A protein surface that mixes oily patches with charged side chains poses an awkward problem: a binder must shield the hydrocarbon from water without stranding a charge that has no partner. The site on this target, a bacterial DUF433 domain-containing protein, was such a surface, mostly helical with some strand and loop, and with leucines and aromatic rings set among acids and lysines. The binder was a 116-residue nanobody (VHH). All structures and binding outcomes here came from computation, and none was measured.

Target sequence: MTKEYIEKRDGAYFIKGSRVSLDSIVYSFLEGVSPESIVQSFPVLTLEEVYGAITYYLANQTEIDDYLREGELLYEKLREASLKDNQSILEKVRKARQVTR

Starting nanobody: EVQLVESGGGLVQAGGSLRLFCAASGFTVSSSTVAWLRQAPGKRREWVALITTGGTTAYADSVKDRFTISRDNAKNTVSLQMNSLKPEDTAIYFCARHDDGFHWLWGQGTQVTVSS

The predicted pose of the binder on its target:
């Protein structure tokens, strides 16, 4: 068995040993951001861990794409519902979506 | 340790009612947005309902006026009252919470089967 980079916790995917979501790395990768630039945004991670996350995604694209789509749908519905409730929550969600995309 | 556990699923005849529960541990249900989703055999998981921290509810068009999401802070649960059930409502139902890390955490699901 080779080194494992991703763990699944509470139905979500994380870089093993960190609180960094696979979502964050995958969205940056799909926008064309280099692994070297990605790691600068996540100083808790090594470049190896960033490449490991990208490789995991490429090896499991259908599963991860479906998972990401579910989160995107829920984000859209949360945004619609929260416009009346809490502006600070909306700003946090917008920031996170910008970083993860 | 954060966990979501769904319960209340089962077999029910069309036109009947069923109430699902999402029990939370490791967080307070009023401090997070909680949602219900469902996945029918061979289909993608779809959104059903959500309740925000402020108490605002939202529903998918297909379940609007038949399903009601509610929150019980004393029991730390979120529930989904499902009325006028149809065979097309047959699915595994999941609850999910919005994490401070800006992603969603999921339970394992409960089966609902609506027979004709």
């Amino acid at each position: 068995m080779t080194k494992e980079y991703i763990e699944k916790r509470d139905g979500a995917y994380f870089i093993k040993g960190s609180r960094v979501s696979l979502d964050s790395i995958v969205y940056s990768f799909l926008e064309g951001v280099s692994p070297e630039s990605i790691v600068q945004s996540f100083p808790v991670l090594t470049l190896e861990e960033v490449y490991g996350a990208i490789t995991y995604y490429l090896a499991n694209q259908t599963e991860i794409d479906d998972y990401l789509r579910e989160g995107e749908l829920l984000y859209e519905k949360l945004r619609e519902a929260s416009l009346k409730d809490n502006q600070s929550i909306l700003e946090k969600v917008r920031k996170a979506r910008q970083v993860t995309r | 340790e954060v966990q979501l556990v769904e319960s209340g699923g089962g077999l029910v005849q069309a036109g009947g009612s069923l109430r699902l529960f999402c029990a939370a541990s490791g967080f307070t249900v009023s401090s997070s947005t909680v949602a219900w989703l469902r996945q029918a055999p061979g289909k993608r998981r779809e959104w059903v309902a959500l309740i925000t921290t402020g108490g605002t509810t939202a529903y998918a068009d297909s379940v609007k006026d038949r399903f009601t999401i509610s929150r019980d802070n004393a029991k730390n649960t979120v529930s989904l009252q499902m009325n006028s059930l149809k065979p097309e409502d047959t699915a595994i139902y999941f609850c999910a919470r919005h994490d401070d890390g800006f992603h969603w955490l999921w339970g394992q699901g409960t089966q609902v089967t609506v027979s004709s």

Residues were numbered sequentially along each chain, without an antibody numbering scheme. A script chose the swaps, and each design was built on and compared with the best one so far, called the parent. The starting nanobody had no reliably modelled position on the target.

## Design 1: D99L

With D99L in CDR3, computed binding went up. The complex could now be modelled, although the binder's Leu99 made no consistent contact with the target. Removing a charge may have suited an acid-rich site, or leucine may have favored a useful loop shape, but the contacts did not settle the cause. This design became the parent.

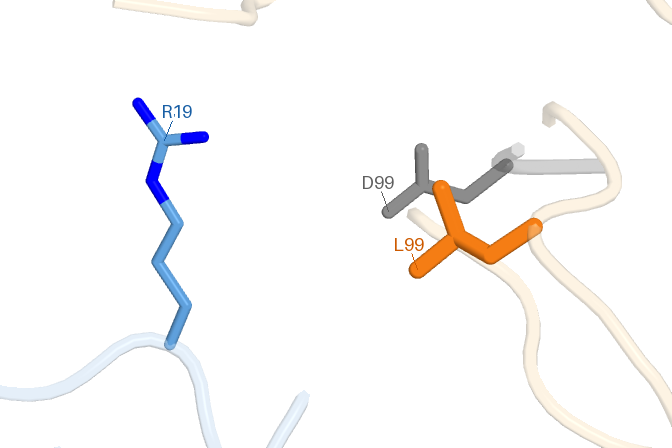
D99L near the target's Arg19, with the old side chain in gray, the new one in orange and target residues in blue. These views use one predicted model apiece and draw its polar contacts as dashes; the text counts only contacts that most of the models share.

## Design 2: G54R and H103Y

Pairing G54R in CDR2 with H103Y in CDR3 decreased predicted affinity. In the parent, Gly54 had grazed the target's Asp85 and His103 had rested against its Asp23, whereas the new design could not be placed reliably. Both swaps added bulk, so crowding was plausible, but neither could be blamed individually. Neither was kept.

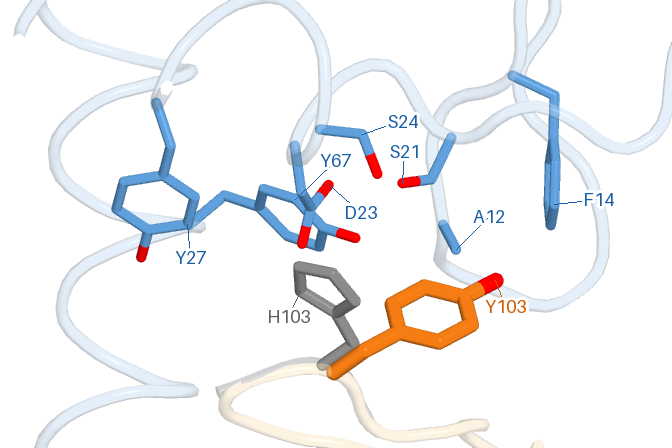
H103Y among target residues including Phe14, Ser21, Asp23 and Tyr27.

## Design 3: L50K

L50K, in CDR2, sent computed binding sharply down. The binder's Leu50 had lain against the target's Lys77 and Leu78, and with lysine there no dependable complex emerged. The swap put a positive charge beside another lysine and an oily side chain, probably a poor match for both. Leu50 stayed.

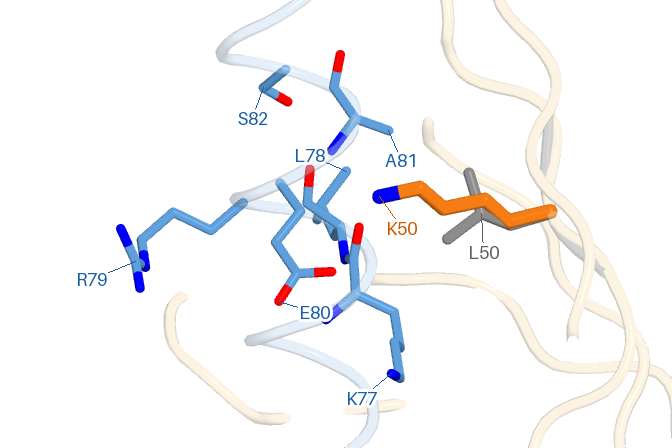
L50K laid onto the parent's pose, with the target's Lys77, Leu78 and Ala81 among the residues drawn.

## Design 4: A96I

Predicted affinity decreased steeply with A96I, at the base of CDR3. The parent's Ala96 had only brushed the target's Leu74, and the isoleucine design had no trustworthy placement. A light contact need not mean spare room: the branched side chain may have crowded the interface or the nanobody's own structure. Alanine was retained.

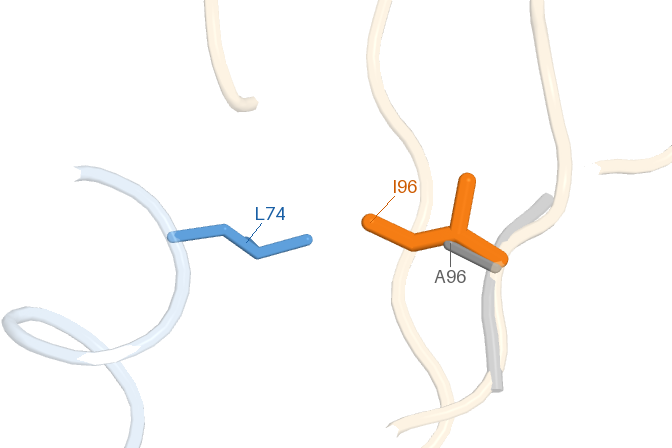
A96I laid onto the parent's pose beside the target's Leu74.

## Design 5: L105W

After L105W in CDR3, computed binding went down. The binder's Leu105 had sat against Asp10, in a target loop, but with tryptophan the binding geometry became uncertain. The rigid indole may have been too large for that spot. The parent was unchanged.

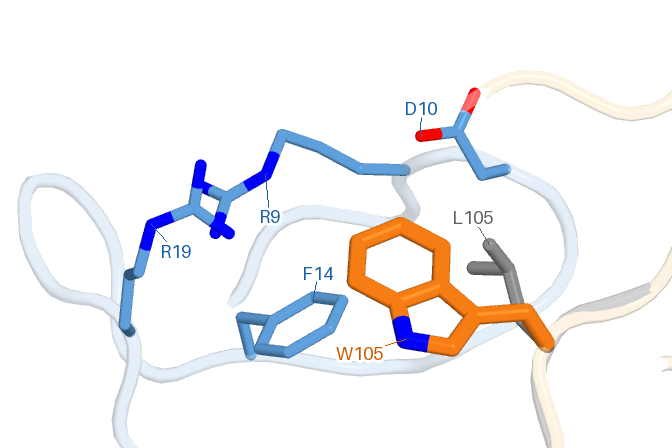
L105W with the target's Arg9, Asp10, Phe14 and Arg19.

## Design 6: T56S and W104F

T56S in CDR2 and W104F in CDR3 together increased predicted affinity. The binder's Ser56 kept the hydrogen bond that threonine had made to the target's Asp85, without pressing against that residue. Phe104 gave up tryptophan's hydrogen bond to the backbone of the target's Gly71, but still covered Gly71, Leu74 and Leu78 and also reached Tyr75.

Elsewhere, the binder's Trp106 met the target's Glu70, and His103 left the target's Asp23. The smaller side chains may have let the surfaces settle together, though the gain could not be assigned to either swap. Both were carried forward.

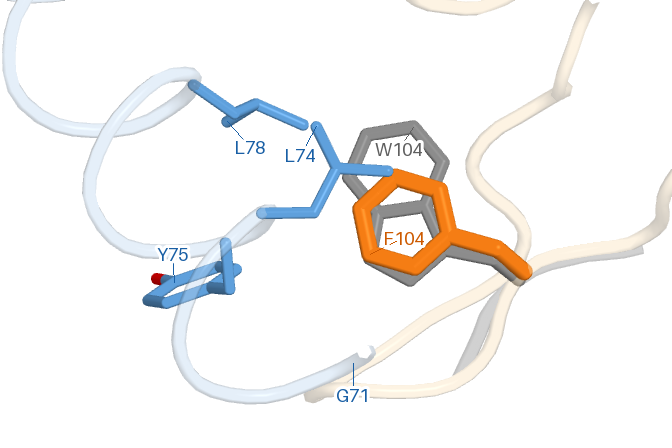
W104F against the target's Gly71, Leu74, Tyr75 and Leu78.

## Design 7: T33S

The CDR1 swap T33S decreased predicted affinity. Serine still touched the target's Leu78, as threonine had, but the binder's Phe104 lost its contact with that leucine, while His103 returned to the target's Asp23. Deleting a methyl group may have left Leu78 less well covered. Thr33 stayed.

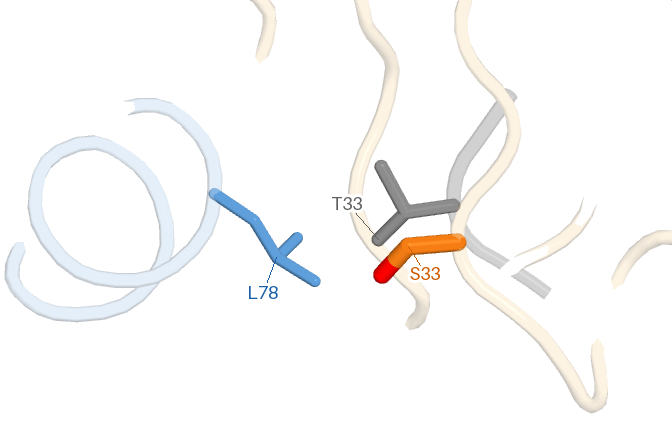
T33S next to the target's Leu78.

## Design 8: H103T

Computed binding went up greatly with H103T in CDR3. In the parent, His103 had leaned on the target's Phe14 and Ser21; threonine instead formed a hydrogen bond to the target's Asp23. The binder's Leu99 also came to rest on the target's Phe14. A short hydroxyl side chain suits a carboxylate, and removing the ring may have opened the way for leucine to reach the aromatic surface. This design became the parent.

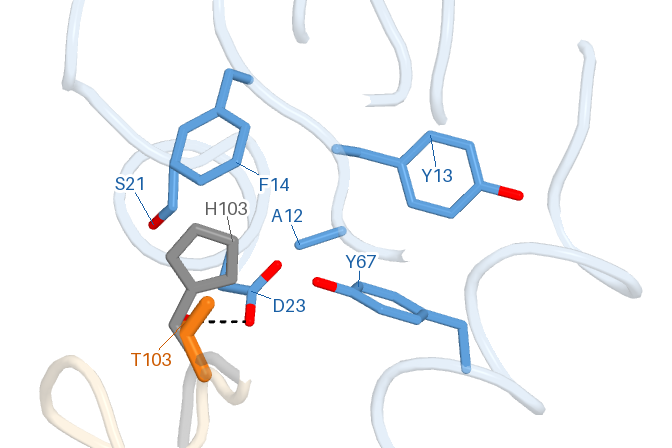
H103T with target residues including Phe14, Ser21, Asp23 and Tyr67.

## Design 9: F104W

Restoring tryptophan in CDR3 with F104W left predicted affinity about the same. The binder regained the hydrogen bond to the backbone of the target's Gly71 and lost the contact with Tyr75, while still covering Gly71, Leu74 and Leu78. Either ring apparently suited this patch. That hinted at a role for T56S in design 6, though the background had since changed. Phe104 remained.

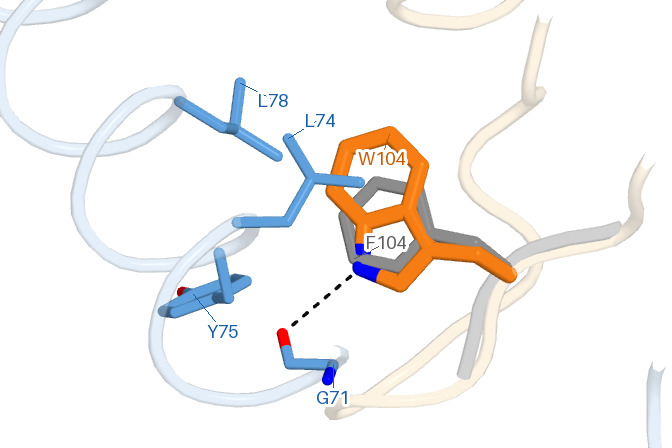
F104W with the target's Gly71, Leu74, Tyr75 and Leu78.

## Design 10: T53S

T53S in CDR2 made little difference to computed binding. The binder's Thr53 had only skimmed the target's Asp85, and serine had no lasting contact. The binder's Leu50 also slipped from the target's Leu78, and Ser56 from the target's Lys84, at no evident cost. Position 53 seemed peripheral, and the parent was retained.

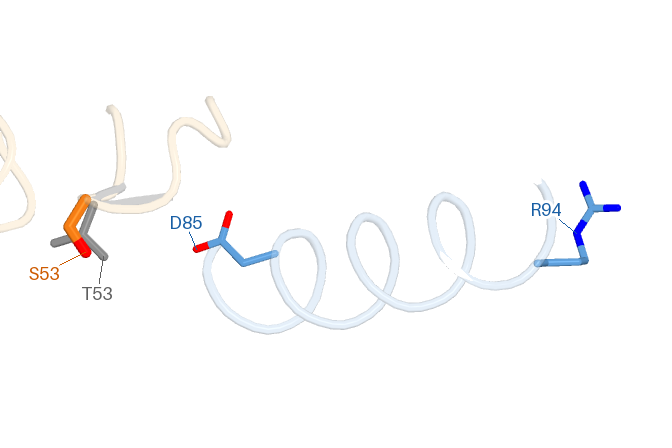
T53S near the target's Asp85 and Arg94.

## Design 11: L50Y

L50Y in CDR2 brought a large decrease in predicted affinity. Tyrosine kept leucine's contacts with the target's Lys77 and Leu78 and added Ala81. However, the binder's Arg44 lost its salt bridge to the target's Asp66, and its Trp47 and Ser56 parted from the target's Leu74 and Lys84, respectively. The ring may have propped the surfaces apart. Together with L50K, this suggested a need for a compact nonpolar side chain, and leucine stayed.

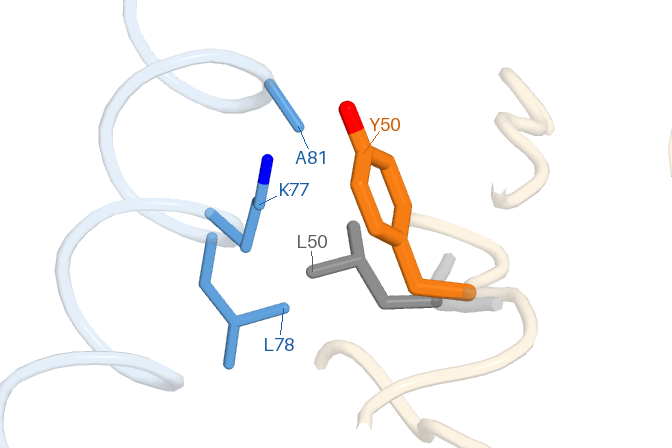
L50Y against the target's Lys77, Leu78 and Ala81.

## Design 12: L99P

With L99P in CDR3, computed binding went far down. The parent's Leu99 had lain on the target's Phe14, whereas the proline design had no credible docked arrangement. Proline has less reach, restricts the backbone and lacks an amide hydrogen, so it may have distorted the loop as well as uncovering the ring. It was discarded.

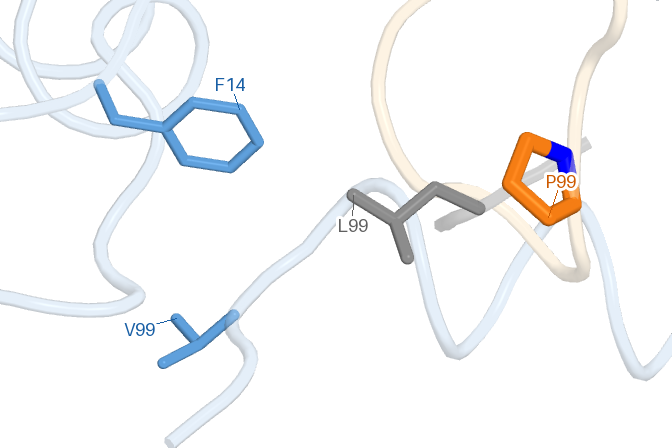
L99P with the target's Phe14 and Val99.

## Design 13: T57H

Predicted affinity held roughly steady after T57H in CDR2. Both threonine and histidine hydrogen-bonded to the target's Lys84 through the binder's backbone. A main-chain bond can survive a change of side chain, which probably explained the tolerance. The parent kept Thr57.

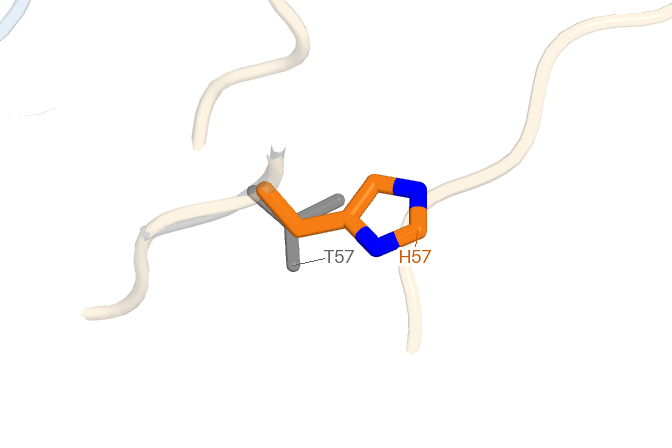
T57H, with no target residue close enough to be drawn.

## Design 14: T53L

T53L, in CDR2, left computed binding essentially level. Leucine brushed the target's Asp85 as lightly as threonine had. With serine also tolerated, this binder position appeared to sit at the rim, where neither size nor polarity mattered much. The swap was not adopted.

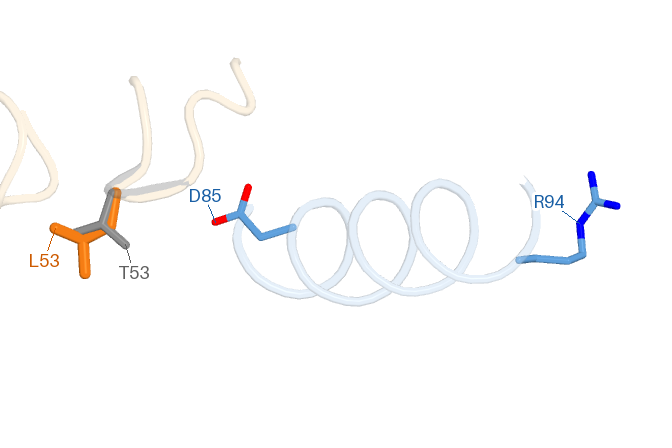
T53L near the target's Asp85 and Arg94.

## Design 15: T33P

There was no clear change in predicted affinity with T33P in CDR1. Proline maintained threonine's contact with the target's Leu78. The binder's Trp106 gained side-by-side contact with the target's Asp10, while Phe104 lost the target's Leu78. Since that loss also occurred with T33S, it could not by itself explain serine's penalty. More likely, threonine and proline both offered enough nonpolar surface and serine did not. Thr33 remained.

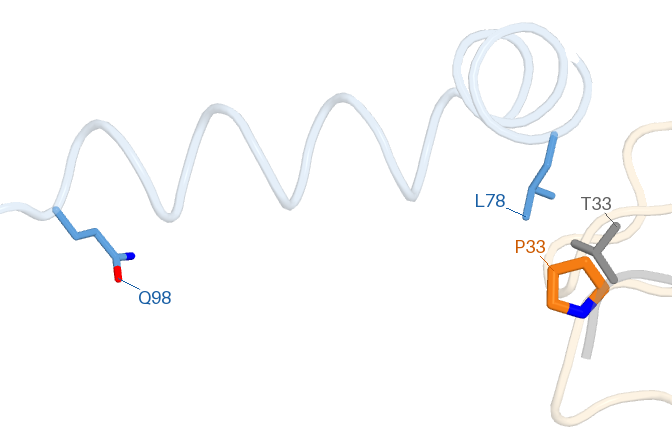
T33P with the target's Leu78 and Gln98.

## Design 16: H98I and F104M

Combining H98I and F104M, both in CDR3, drove computed binding steeply down. The binder's His98 had lain against the target's Tyr75 and Leu78, and Phe104 had covered those along with Gly71 and Leu74. Without the rings, the complex could not be modelled with confidence. Flat side chains may have fitted this helical face better, but this design did not separate the swaps. Both were dropped.

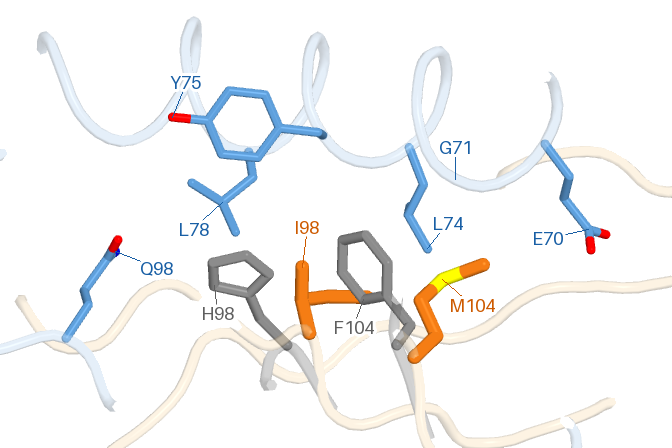
H98I and F104M laid onto the parent's pose, with target residues including Gly71, Leu74, Tyr75 and Leu78.

## Design 17: G54D and L105V

Predicted affinity decreased when G54D in CDR2 was joined with L105V in CDR3. Val105 kept leucine's contacts with the target's Asp10 and Phe14, while Asp54 lost glycine's faint contact with the target's Asp85. The binder's Thr52 lost both its contact with the target's Ala81 and its hydrogen bond to Asp85, and the salt bridge from the binder's Arg44 to the target's Asp66 disappeared. Repulsion between the new aspartate and Asp85 was plausible, but valine could not be cleared. The parent stood.

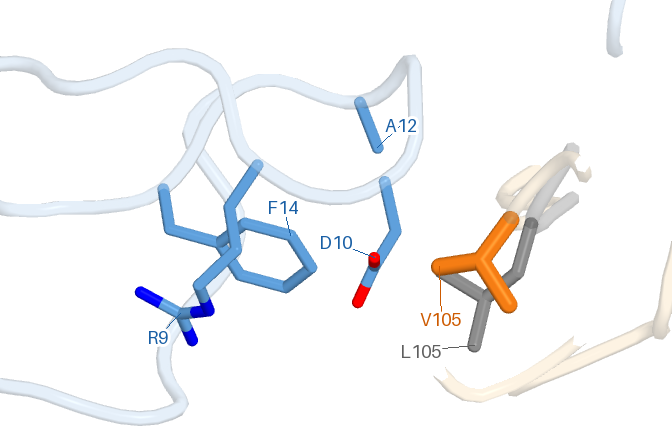
L105V with the target's Arg9, Asp10, Ala12 and Phe14.

## Design 18: F104M

On its own, F104M in CDR3 made computed binding go down. Methionine still reached the target's Leu74, Tyr75 and Leu78 but not Gly71, and the binder's Arg44 again lost the target's Asp66. Glycine leaves a flat spot on a helix, which phenylalanine and tryptophan had both covered and a flexible chain apparently did not. The drop was smaller than in design 16, implying that H98I had added to the damage there. Phe104 stayed.

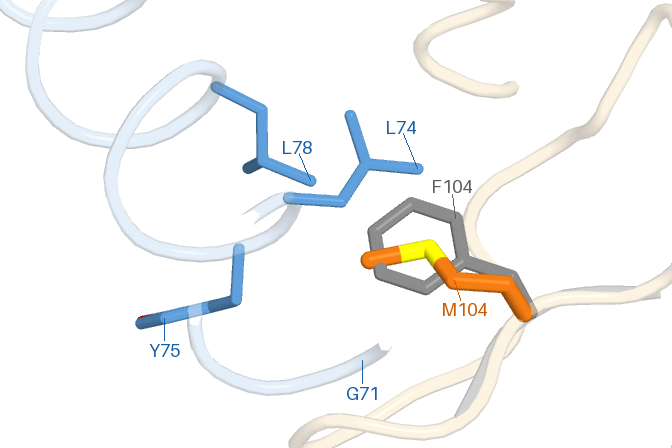
F104M against the target's Gly71, Leu74, Tyr75 and Leu78.

## Design 19: F102Y

F102Y in CDR3 left predicted affinity much as it was. Tyrosine sat against the target's Tyr27, Glu72 and Tyr75 just as phenylalanine had, and the binder's Leu50 lost contact with the target's Leu78. The ring seemed to do the work, with no evident benefit from the hydroxyl. The swap was not kept.

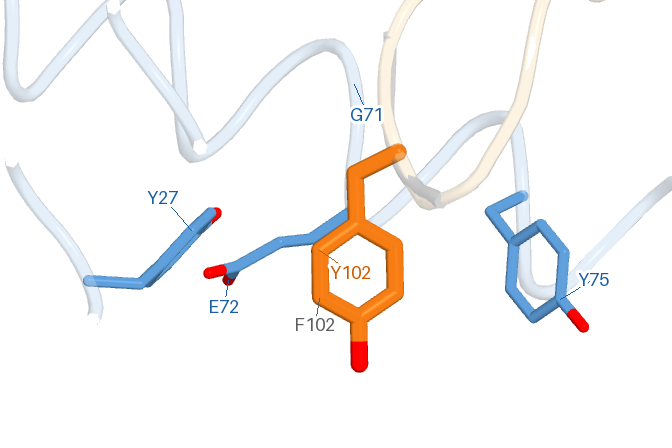
F102Y among the target's Tyr27, Gly71, Glu72 and Tyr75.

## The resulting nanobody

Design 8 was the best overall, carrying T56S, D99L, H103T and W104F. Its computed binding was far above that of the start, and its interface was predicted with confidence.

Final sequence: EVQLVESGGGLVQAGGSLRLFCAASGFTVSSSTVAWLRQAPGKRREWVALITTGGSTAYADSVKDRFTISRDNAKNTVSLQMNSLKPEDTAIYFCARHLDGFTFLWGQGTQVTVSS

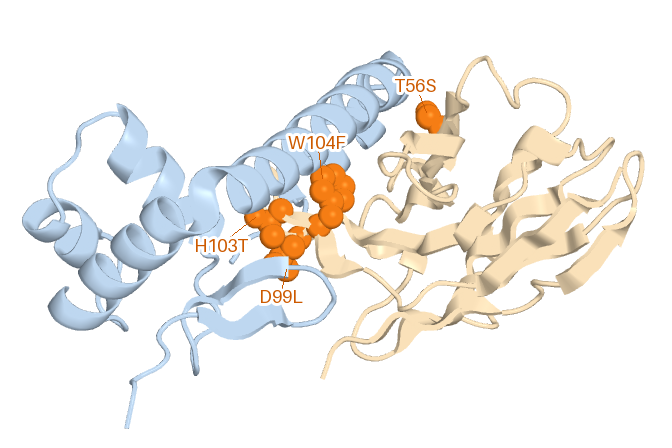
The whole final complex, with the target in pale blue, the binder in pale orange and side chains that differ from the start as orange spheres.

## What the predictions favored

The predictions favored close nonpolar coverage of the target helix bearing Gly71, Leu74, Tyr75 and Leu78. On the binder, that meant an aromatic ring at 104, leucine at 50, threonine or proline at 33, a small residue at 96 and probably the retained His98. Either phenylalanine or tyrosine served at 102. The largest gain in computed binding from a posed parent came with threonine at 103, which bonded to the target's Asp23 while the binder's Leu99 joined Leu105 on the target's Phe14.

Polar contacts flanked this core. The binder's Thr52 and Ser56 hydrogen-bonded to the target's Asp85, and its framework Arg44 and Arg45 formed salt bridges with the target's Asp66 and Glu70. The framework's Leu37, Trp47 and Trp106 also covered the target's Leu74. Of these residues, only position 56 was varied. Binder positions 53 and 57 accepted the swaps tried.

The predictions disfavored lysine or tyrosine at binder position 50, isoleucine at 96, aspartate or proline at 99, serine at 33, methionine at 104 and tryptophan at 105. Replacing Gly54 with a charged residue was suspect, though never tested alone. Overall, they favored side chains sized to their spot, since an added local contact could come at the cost of others across the interface.